# Nanobody mutations against a polymorphic toxin type 43 domain

The target is a polymorphic toxin type 43 domain-containing protein from Burkholderiaceae.

Target sequence: MKNYYPSGGGVEFVYDPTTSTFAVGAPKAGLFDGSPHQKLVQSIGAKDGNVVGGTFSRAPDGSIITTENSGHYGQNWTPQIEKQFQEWLSKRVGVTVNHQRWGSR

Starting nanobody, numbered sequentially along the chain: QVQLVESGGGLVQAGGSLRLSCVVSGSISSNYAMGWYRQAPGKQRELVAAIESDGSTNYVDSVKGRFTISKDNAKKTVYLQMNSLKPEDTADYFCNLEIYDDFLRIVWGQGTQVTVSS

Here is the predicted structure of the unmutated complex.
């Protein structure tokens, strides 16, 4: 995962904090149904109520930038999940994760 | 969708052996890495052993010479042979899969308990 650099301004991701399962990117057309975030949830077999979602990009210095920008899953974020996710992802990849909160939470 | 099913855990005496299996169910590409992690009560989950798509292996120092990771690509199965078990090896053991398709997925099994009695 350290060498994963999605093109453009970022790609969708989902994270299930109960299992530490994760998906990022864009599945090929026809593999799954629904919104981009819903397709990722299907790909890992997660339950909608357990999942957080947002966007993922890489900064020029190699750090990770994440957001909570997801219509279905953005509202599931909590401070506890944010801390868990940021620590988990930074340890997994070995780089800083800069998480940008959605709205006034 | 992709699921991992671990088996082979149980209760064993110190100095004994167990073989863990992790079977991938679902449709995935051949471009993946697999590993075993463990979590003892009150501890963080730690890497035990990993095997890459090219067969390269990596082990935590505390298990080198005792544990062997292997895989069967045709069966989409990874194995952990655990020999000379110690009470300190007591933990939940989790299979982990990292899939490098047109998008990236990181998935976990539900775990299998290994208990080593003194």
């Amino acid at each position: 995962m350290k060498n994963y650099y999605p093109s453009g301004g970022g790609v969708e991701f989902v994270y299930d904090p109960t299992t530490s399962t994760f998906a990022v990117g864009a599945p090929k057309a026809g593999l799954f149904d629904g919104s981009p975030h819903q397709k990722l949830v299907q790909s890992i077999g997660a339950k909608d109520g357990n999942v957080v979602g947002g966007t993922f990009s890489r900064a020029p210095d190699g750090s990770i930038i994440t957001t909570e920008n997801s219509g279905h899953y953005g509202q599931n974020w909590t401070p506890q999940i944010e801390k868990q996710f940021q620590e988990w992802l930074s340890k997994r990849v070995g780089v800083t994760v800069n998480h940008q909160r959605w709205g006034s939470r | 969708q992709v699921q991992l099913v671990e088996s082979g855990g149980g209760l064993v005496q110190a100095g004994g052996s167990l073989r863990l299996s992790c079977v991938v169910s679902g449709s995935i590409s051949s471009n993946y890495a697999m590993g075993w992690y463990r979590q003892a009560p009150g501890k963080q989950r730690e890497l035990v052993a990993a095997i890459e798509s090219d067969g390269s292996t990596n082990y935590v120092d505390s298990v080198k010479g005792r544990f062997t990771i292997s895989k069967d690509n045709a069966k989409k199965t990874v194995y952990l042979q655990m020999n000379s078990l110690k009470p300190e090896d007591t933990a939940d053991y989790f299979c982990n899969l990292e899939i490098y398709d047109d998008f990236l997925r990181i998935v976990w099994g539900q775990g299998t308990q290994v208990t080593v009695s003194s």

Every structure and binding effect described here is computed, and none has been measured.

## CDR3 and the target's strand

What does Leu104Phe do in the nanobody's CDR3 loop? Computed binding goes down relative to the starting sequence, which stays as the working design. Leu104 rests against the target's Met1, Tyr4 and Val24, and its backbone hydrogen-bonds with that of Val24, in a target strand. The candidate cannot be placed reliably, but a rigid ring may fit this spot less well than a branched aliphatic chain.

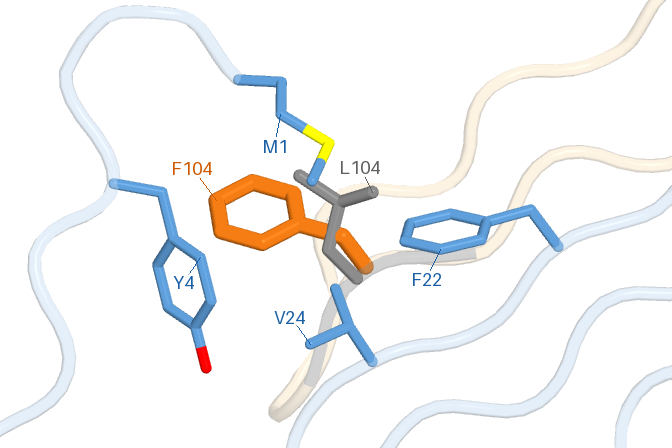
Leu104Phe near the target's Met1, Tyr4, Phe22 and Val24, with the old side chain gray, the new one orange and target residues blue. Here and below, any dashes link polar atoms that lie close in one sampled model; the text goes by what most predictions agree on, which may be fewer bonds.

How does Asp102Phe, also in CDR3, compare? The calculation has no real preference, so aspartate stays. Asp102 lies against the target's Lys28 and hydrogen-bonds to its backbone. Phenylalanine keeps the contact and loses the bond, suggesting that neither this bond nor the negative charge is essential.

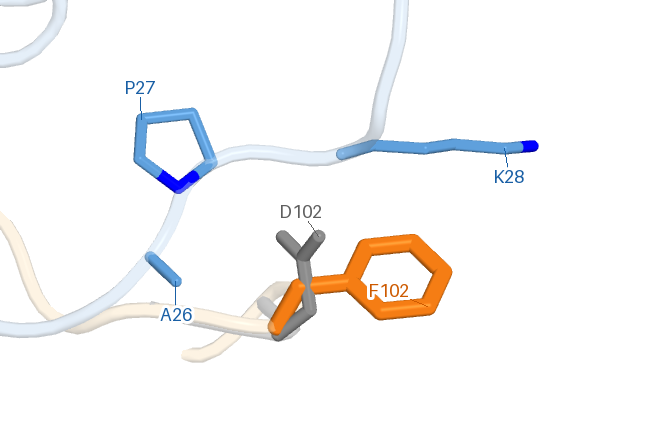
Asp102Phe beside the target's Ala26, Pro27 and Lys28.

What follows from Val107Tyr, near the end of CDR3? Computed binding falls steeply. Valine sits against Thr21 in the target's strand and Ile44 in a target helix. The candidate's position on the target is uncertain, but tyrosine's long, polar-tipped ring is plausibly too much for the space between them.

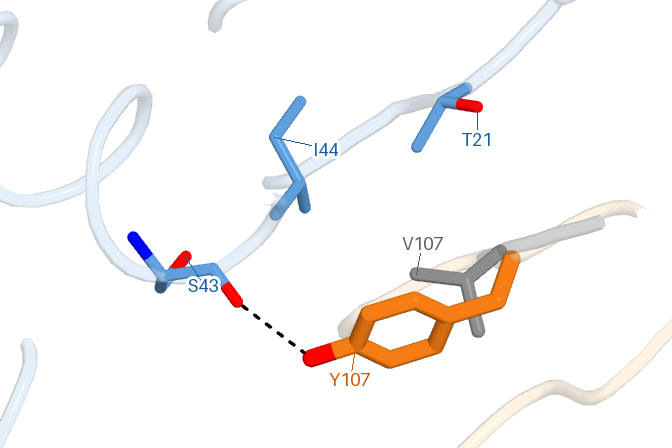
Val107Tyr with the target's Thr21, Ser43 and Ile44.

How does the calculation treat Arg105Phe in CDR3? It disfavors the candidate. Arg105 lies along the target's Ala23, Ser43 and Ile44, with no salt bridge. That might look like a site for a hydrophobic residue, yet phenylalanine yields no dependable model of the complex. Arginine's reach, its charge or both may matter.

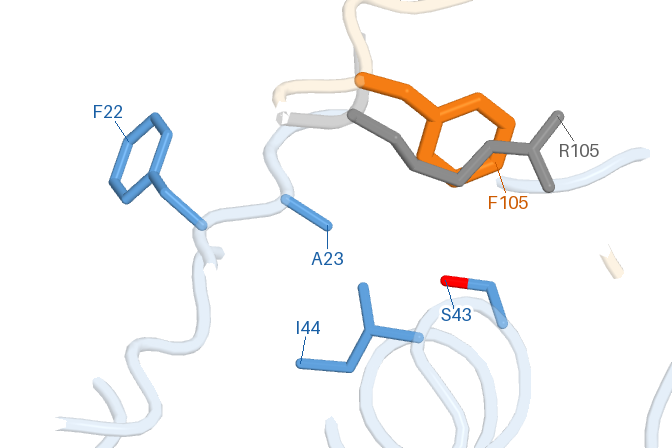
Arg105Phe alongside the target's Phe22, Ala23, Ser43 and Ile44.

What happens with Leu104Gly? This candidate is strongly disfavored by the calculation, and its placement is unresolved. Glycine has no side chain to cover the target's Met1, Tyr4 and Val24, and it makes the backbone more flexible. Together with the phenylalanine result, this suggests that the site needs filling with a particular shape.

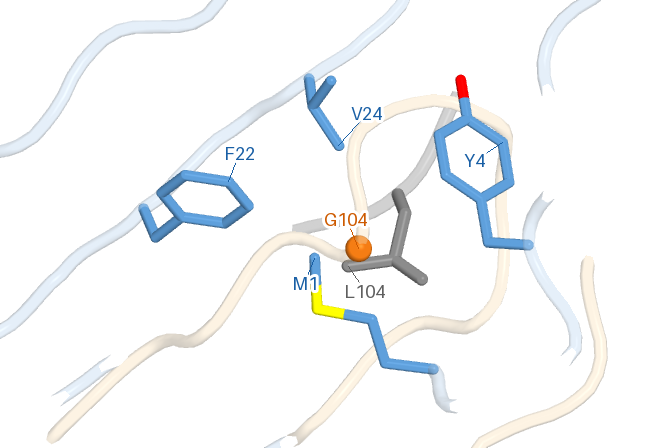
Leu104Gly laid onto the working design's pose, with the target's Met1, Tyr4, Phe22 and Val24.

Where does Ile106Pro, in CDR3, take computed binding? It goes down. Ile106 pairs its backbone with the target's Phe22, while its side chain meets the target's Phe22, Trp88 and Arg92. Proline lacks a backbone NH and restricts the chain's angles, so it may distort this stretch of the loop. No trustworthy model of the complex is available to check that.

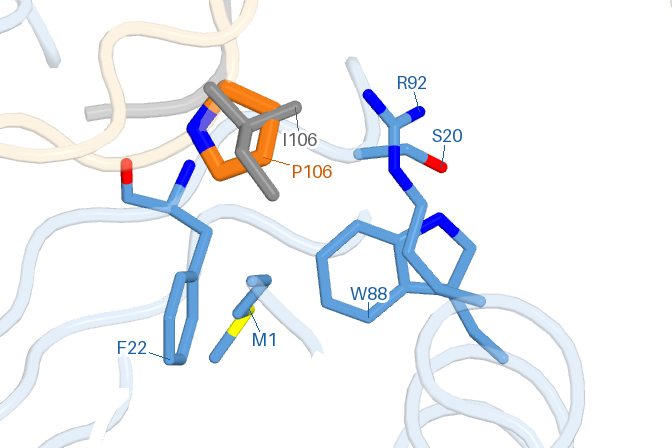
Ile106Pro superposed on the working design's pose, with the target's Met1, Ser20, Phe22, Trp88 and Arg92.

And what of Ile106Tyr? Computed binding is about level, and isoleucine stays. Tyrosine still touches the target's Phe22 and Trp88 but gives up the Arg92 contact and the backbone bond to Phe22, so losing that bond alone is unlikely to explain the proline result.

Changes elsewhere may offset one another. The nanobody's Tyr37 and Trp108 gain hydrogen bonds to the target's Trp88 and Thr21, respectively, and its Glu52 forms a salt bridge with the target's Arg92. Meanwhile, its Asn96 loses a hydrogen bond to Arg92, and its Arg105 leaves the target's Ser43 and Ile44.

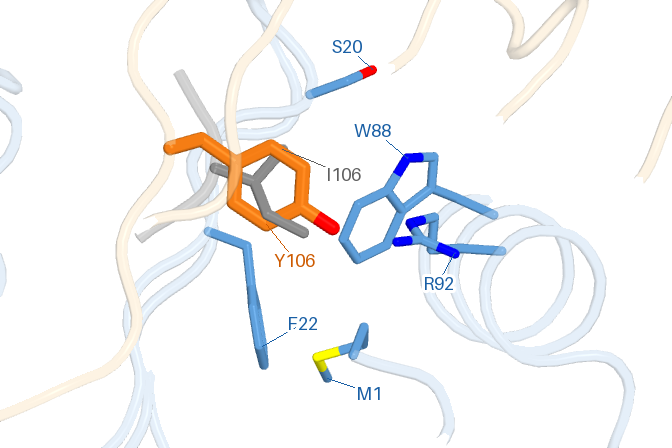
Ile106Tyr among the target's Met1, Ser20, Phe22, Trp88 and Arg92.

## CDR3 beside the target's loops and helices

What is the effect of Asp102Arg? The calculation disfavors it and cannot settle where the candidate sits. Aspartate's partner is the target's positively charged Lys28. Since neutral phenylalanine is tolerated here, the likelier problem is placing a positive charge beside that lysine, rather than removing the negative one.

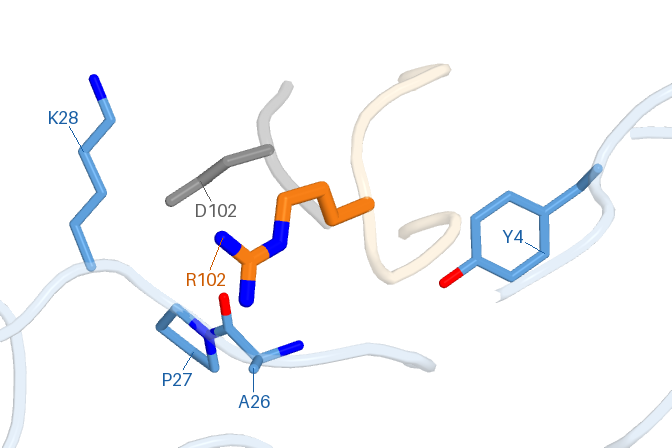
Asp102Arg overlaid on the working design's pose, near the target's Tyr4, Ala26, Pro27 and Lys28.

How does Arg105Met fare? Computed binding drops, and the modelled arrangement is unreliable. Methionine resembles the flexible stem that arginine lays along the target's Ala23, Ser43 and Ile44, but it is shorter and uncharged. A greasy chain alone appears to be an incomplete substitute.

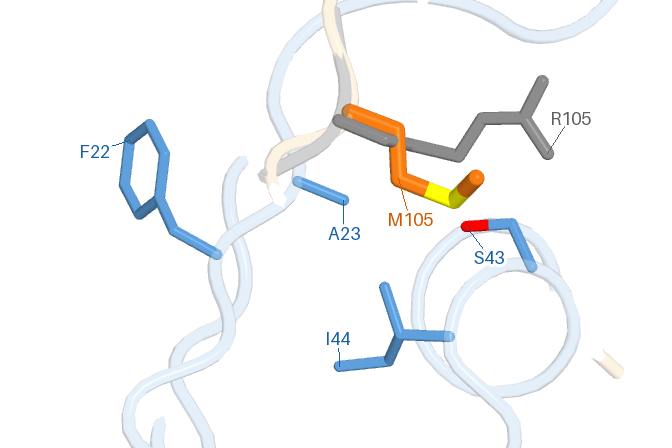
Arg105Met next to the target's Phe22, Ala23, Ser43 and Ile44.

What comes of Phe103Arg in CDR3? A large fall in computed binding follows. The phenylalanine ring nestles between Gly25 and Pro27 in a target loop and Leu40 and Ser43 in a target helix. The candidate has no convincing placement, but this largely nonpolar niche probably suits a flat ring much better than a flexible, charged chain.

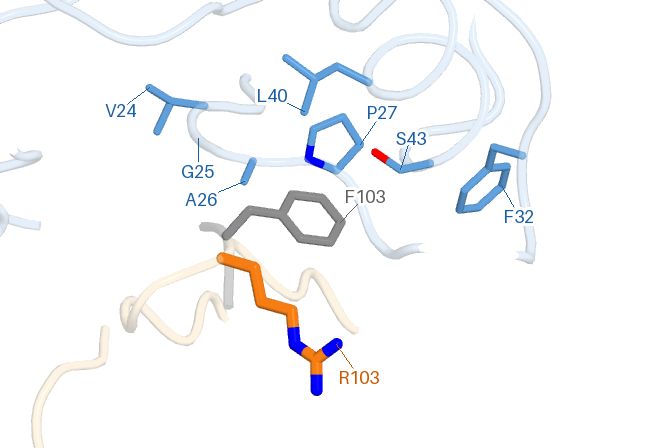
Phe103Arg with the target's Val24, Gly25, Ala26, Pro27, Phe32, Leu40 and Ser43.

What does the calculation make of Arg105Asp? It strongly disfavors the mutation and leaves the complex poorly defined. Aspartate reverses the charge and is probably too short to follow arginine across the target's Ala23 toward Ser43 and Ile44. The result cannot separate those two effects.

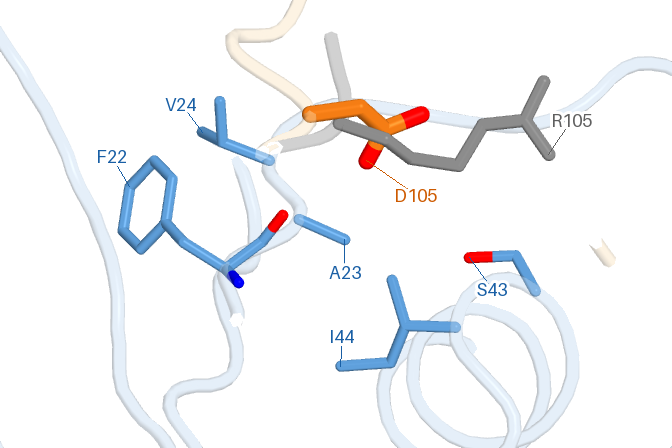
Arg105Asp set onto the working design's pose, with the target's Phe22, Ala23, Val24, Ser43 and Ile44.

How does Val107Ile compare? Computed binding goes up, and this candidate becomes the working design. Valine contacts the target's Thr21 and Ile44, whereas isoleucine only grazes Thr21, so the contacts do not explain the gain. Both residues branch close to the backbone and favor an extended chain, and isoleucine may support that shape without tyrosine's bulk.

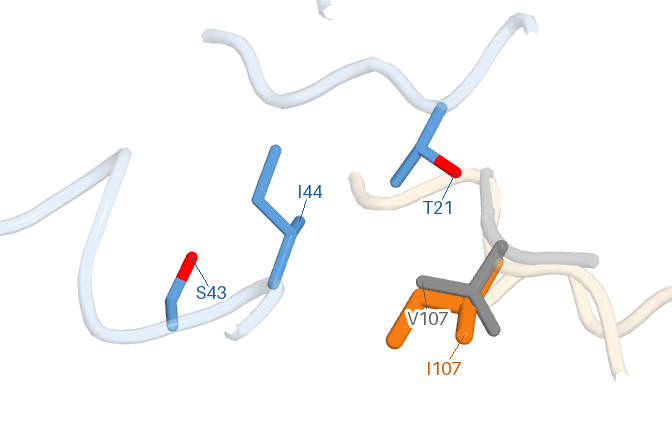
Val107Ile close to the target's Thr21, Ser43 and Ile44.

With Ile107 in place, what does Ile106Thr do? The calculation strongly favors it, and the working design now carries both mutations. Threonine gives up isoleucine's packing against the target's Phe22, Trp88 and Arg92. It keeps the backbone pairing with Phe22 and adds a side-chain hydrogen bond to that residue's backbone.

Around it, the nanobody's framework Tyr37 now touches and hydrogen-bonds to the target's Trp88, and its Glu52 bonds to the backbone of the target's Met1. The nanobody's Gln1, Asn96 and Phe103 lose contacts with the target's Gly45, Arg92 and Phe32, respectively. A small, branched side chain with a hydroxyl may secure the strand pairing while letting the framework approach.

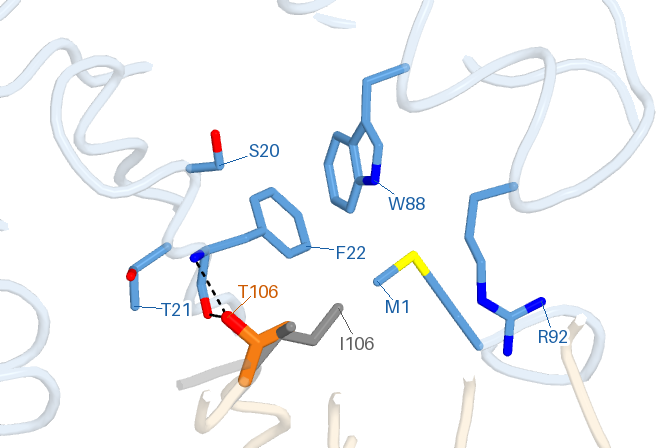
Ile106Thr with the target's Met1, Ser20, Thr21, Phe22, Trp88 and Arg92.

## CDR2 and the target's N-terminus

What happens when CDR2 takes Glu52Asp? Computed binding declines, so glutamate stays. Either acid hydrogen-bonds to the backbone of the target's Met1, touches Lys2 and forms a salt bridge with Arg92. The candidate even adds contacts, from the nanobody's Leu47 and Asn58 to the target's Lys91 and from its Asp54 to the target's Asn3. These contacts leave the decline unexplained, although the shorter acid might reach the same partners with more strain.

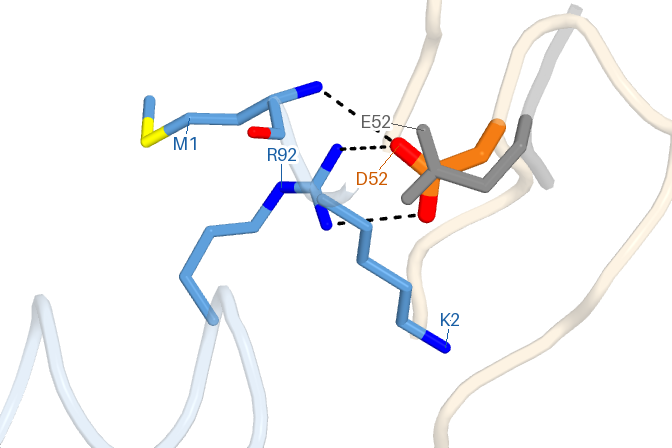
Glu52Asp beside the target's Met1, Lys2 and Arg92.

## The middle of CDR3

How does Arg105Met behave alongside Thr106 and Ile107? Computed binding goes down sharply, a larger penalty than in the starting sequence. Arginine's packing is now confined to the target's Ala23, and methionine merely brushes the target's Phe22, Ala23 and Ser43. So small a change in contact hardly accounts for the loss. Arginine may contribute through overall charge or loop shape.

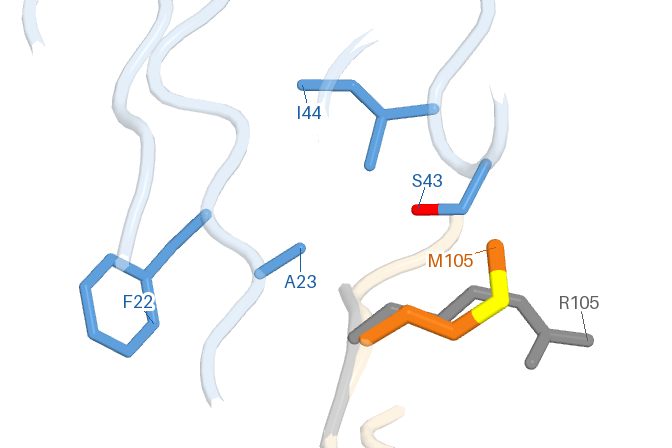
Arg105Met near the target's Phe22, Ala23, Ser43 and Ile44.

What does Leu104Ile change? Computed binding hardly moves, and leucine is kept. In the working design, Leu104 also reaches the target's Phe22. Isoleucine loses that contact but retains the target's Met1, Tyr4 and Val24, including the backbone bond to Val24. The nanobody's Glu52 and Glu98 lose their bonds to the Met1 backbone, while its Gln44 gains contact with the target's Gln84. An aliphatic chain of the same size seems to fill the site adequately.

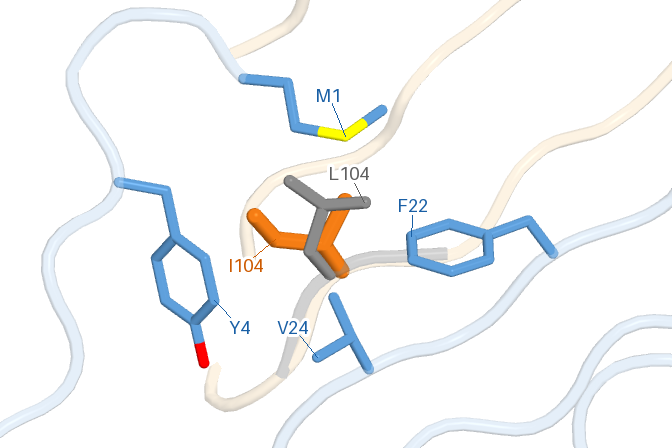
Leu104Ile against the target's Met1, Tyr4, Phe22 and Val24.

How does Phe103Tyr fare? The calculation rates the two about equally, so phenylalanine remains. Tyrosine keeps the ring's contacts with the target's Gly25, Pro27, Leu40 and Ser43, extends to Ala23 and Ala26, and hydrogen-bonds to Ser43. The new bond may only repay the cost of taking a hydroxyl out of water. Given the arginine result, the ring itself appears to be what counts.

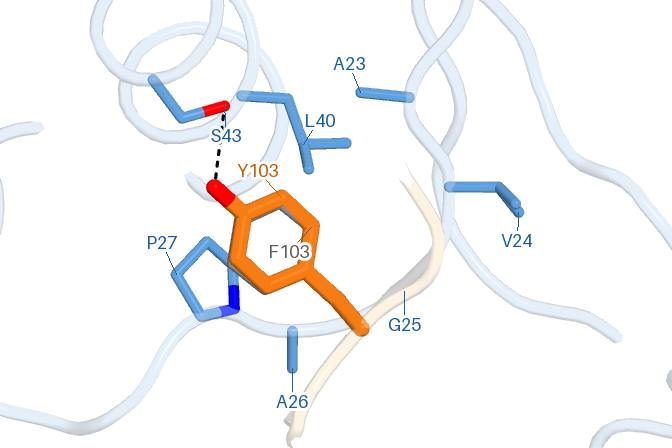
Phe103Tyr amid the target's Ala23, Val24, Gly25, Ala26, Pro27, Leu40 and Ser43.

What is the result of Leu104Tyr? It is heavily disfavored by the calculation. Tyrosine keeps the backbone bond to the target's Val24 and still touches Met1, Phe22 and Val24, but loses Tyr4. The nanobody's Glu52 and Glu98 release the Met1 backbone, and Glu52 also leaves the target's Lys2. Isoleucine loses the same Met1 bonds at little computed cost, so they are unlikely to be the whole explanation. A poorly fitting ring would account for both tyrosine and phenylalanine.

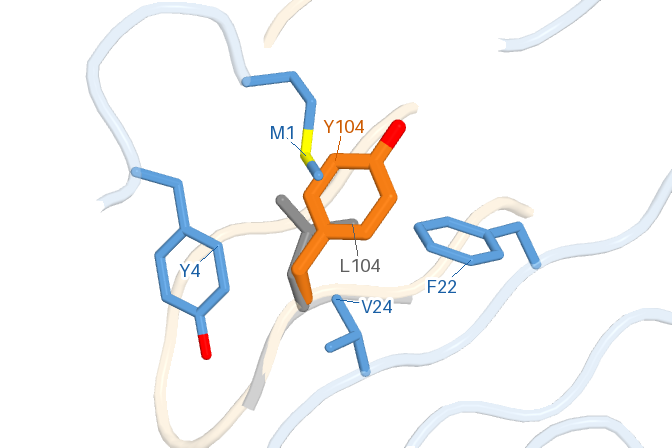
Leu104Tyr with the target's Met1, Tyr4, Phe22 and Val24.

What does Arg105Asn do? Computed binding goes far down, and no credible arrangement of the complex emerges. Asparagine is polar but short and neutral, lacking both arginine's charge and the long stem that can lie over the target's Ala23. Every replacement tried here removes the positive charge and alters the shape, so either could be responsible.

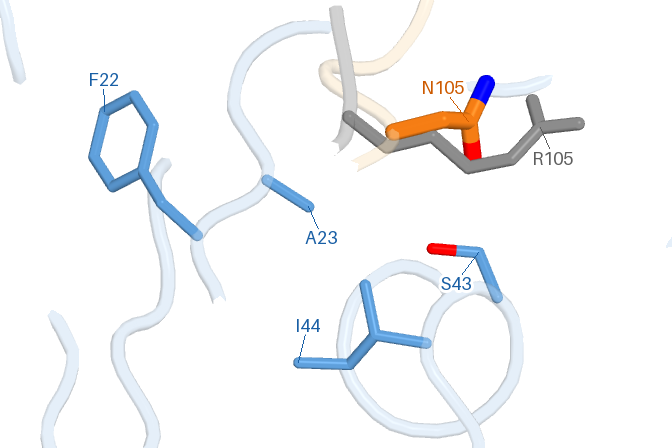
Arg105Asn mapped onto the working design's pose, with the target's Phe22, Ala23, Ser43 and Ile44.

## What this target wants from a binder

The best design carries Ile106Thr and Val107Ile. The calculation favors it strongly over the starting nanobody and models its interface with confidence.

Final nanobody sequence: QVQLVESGGGLVQAGGSLRLSCVVSGSISSNYAMGWYRQAPGKQRELVAAIESDGSTNYVDSVKGRFTISKDNAKKTVYLQMNSLKPEDTADYFCNLEIYDDFLRTIWGQGTQVTVSS

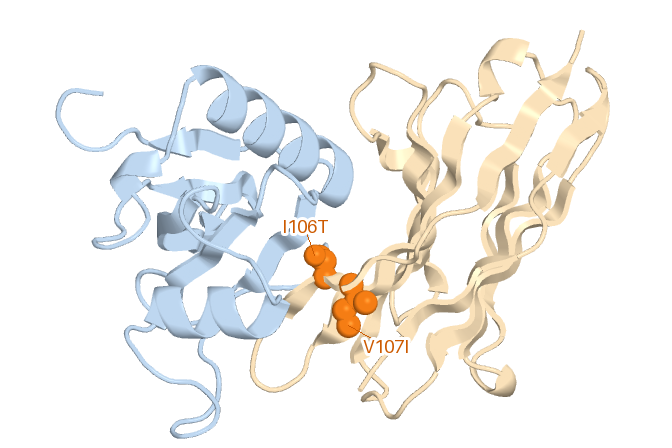
The whole final complex, with the target pale blue, the nanobody pale orange and the side chains that differ from the start as orange spheres.

The predictions favor a CDR3 that runs along the target's strand, with nanobody positions 104 and 106 pairing with the backbones of the target's Val24 and Phe22. Along this stretch they prefer an aromatic ring at 103, leucine or isoleucine at 104, and threonine at 106. They also favor arginine at 105 and isoleucine at 107, for reasons the contacts do not reveal.

Around that core, the nanobody's Glu52 and Glu98 engage the target's Arg92 and Met1 backbone, and the longer acid is preferred at 52. The nanobody's Tyr37 meets the target's Trp88, its Tyr100 covers the target's Met1 and Tyr4, and its Trp108 bonds to the backbone of the target's Thr19 and Ser20. Positions 37, 98, 100 and 108 are not varied here, so their importance is inferred from the model alone.

Position 102 accepts aspartate or phenylalanine. The predictions argue against arginine at 102 or 103, glycine or aromatic rings at 104, all the tested replacements for Arg105, proline at 106 and tyrosine at 107.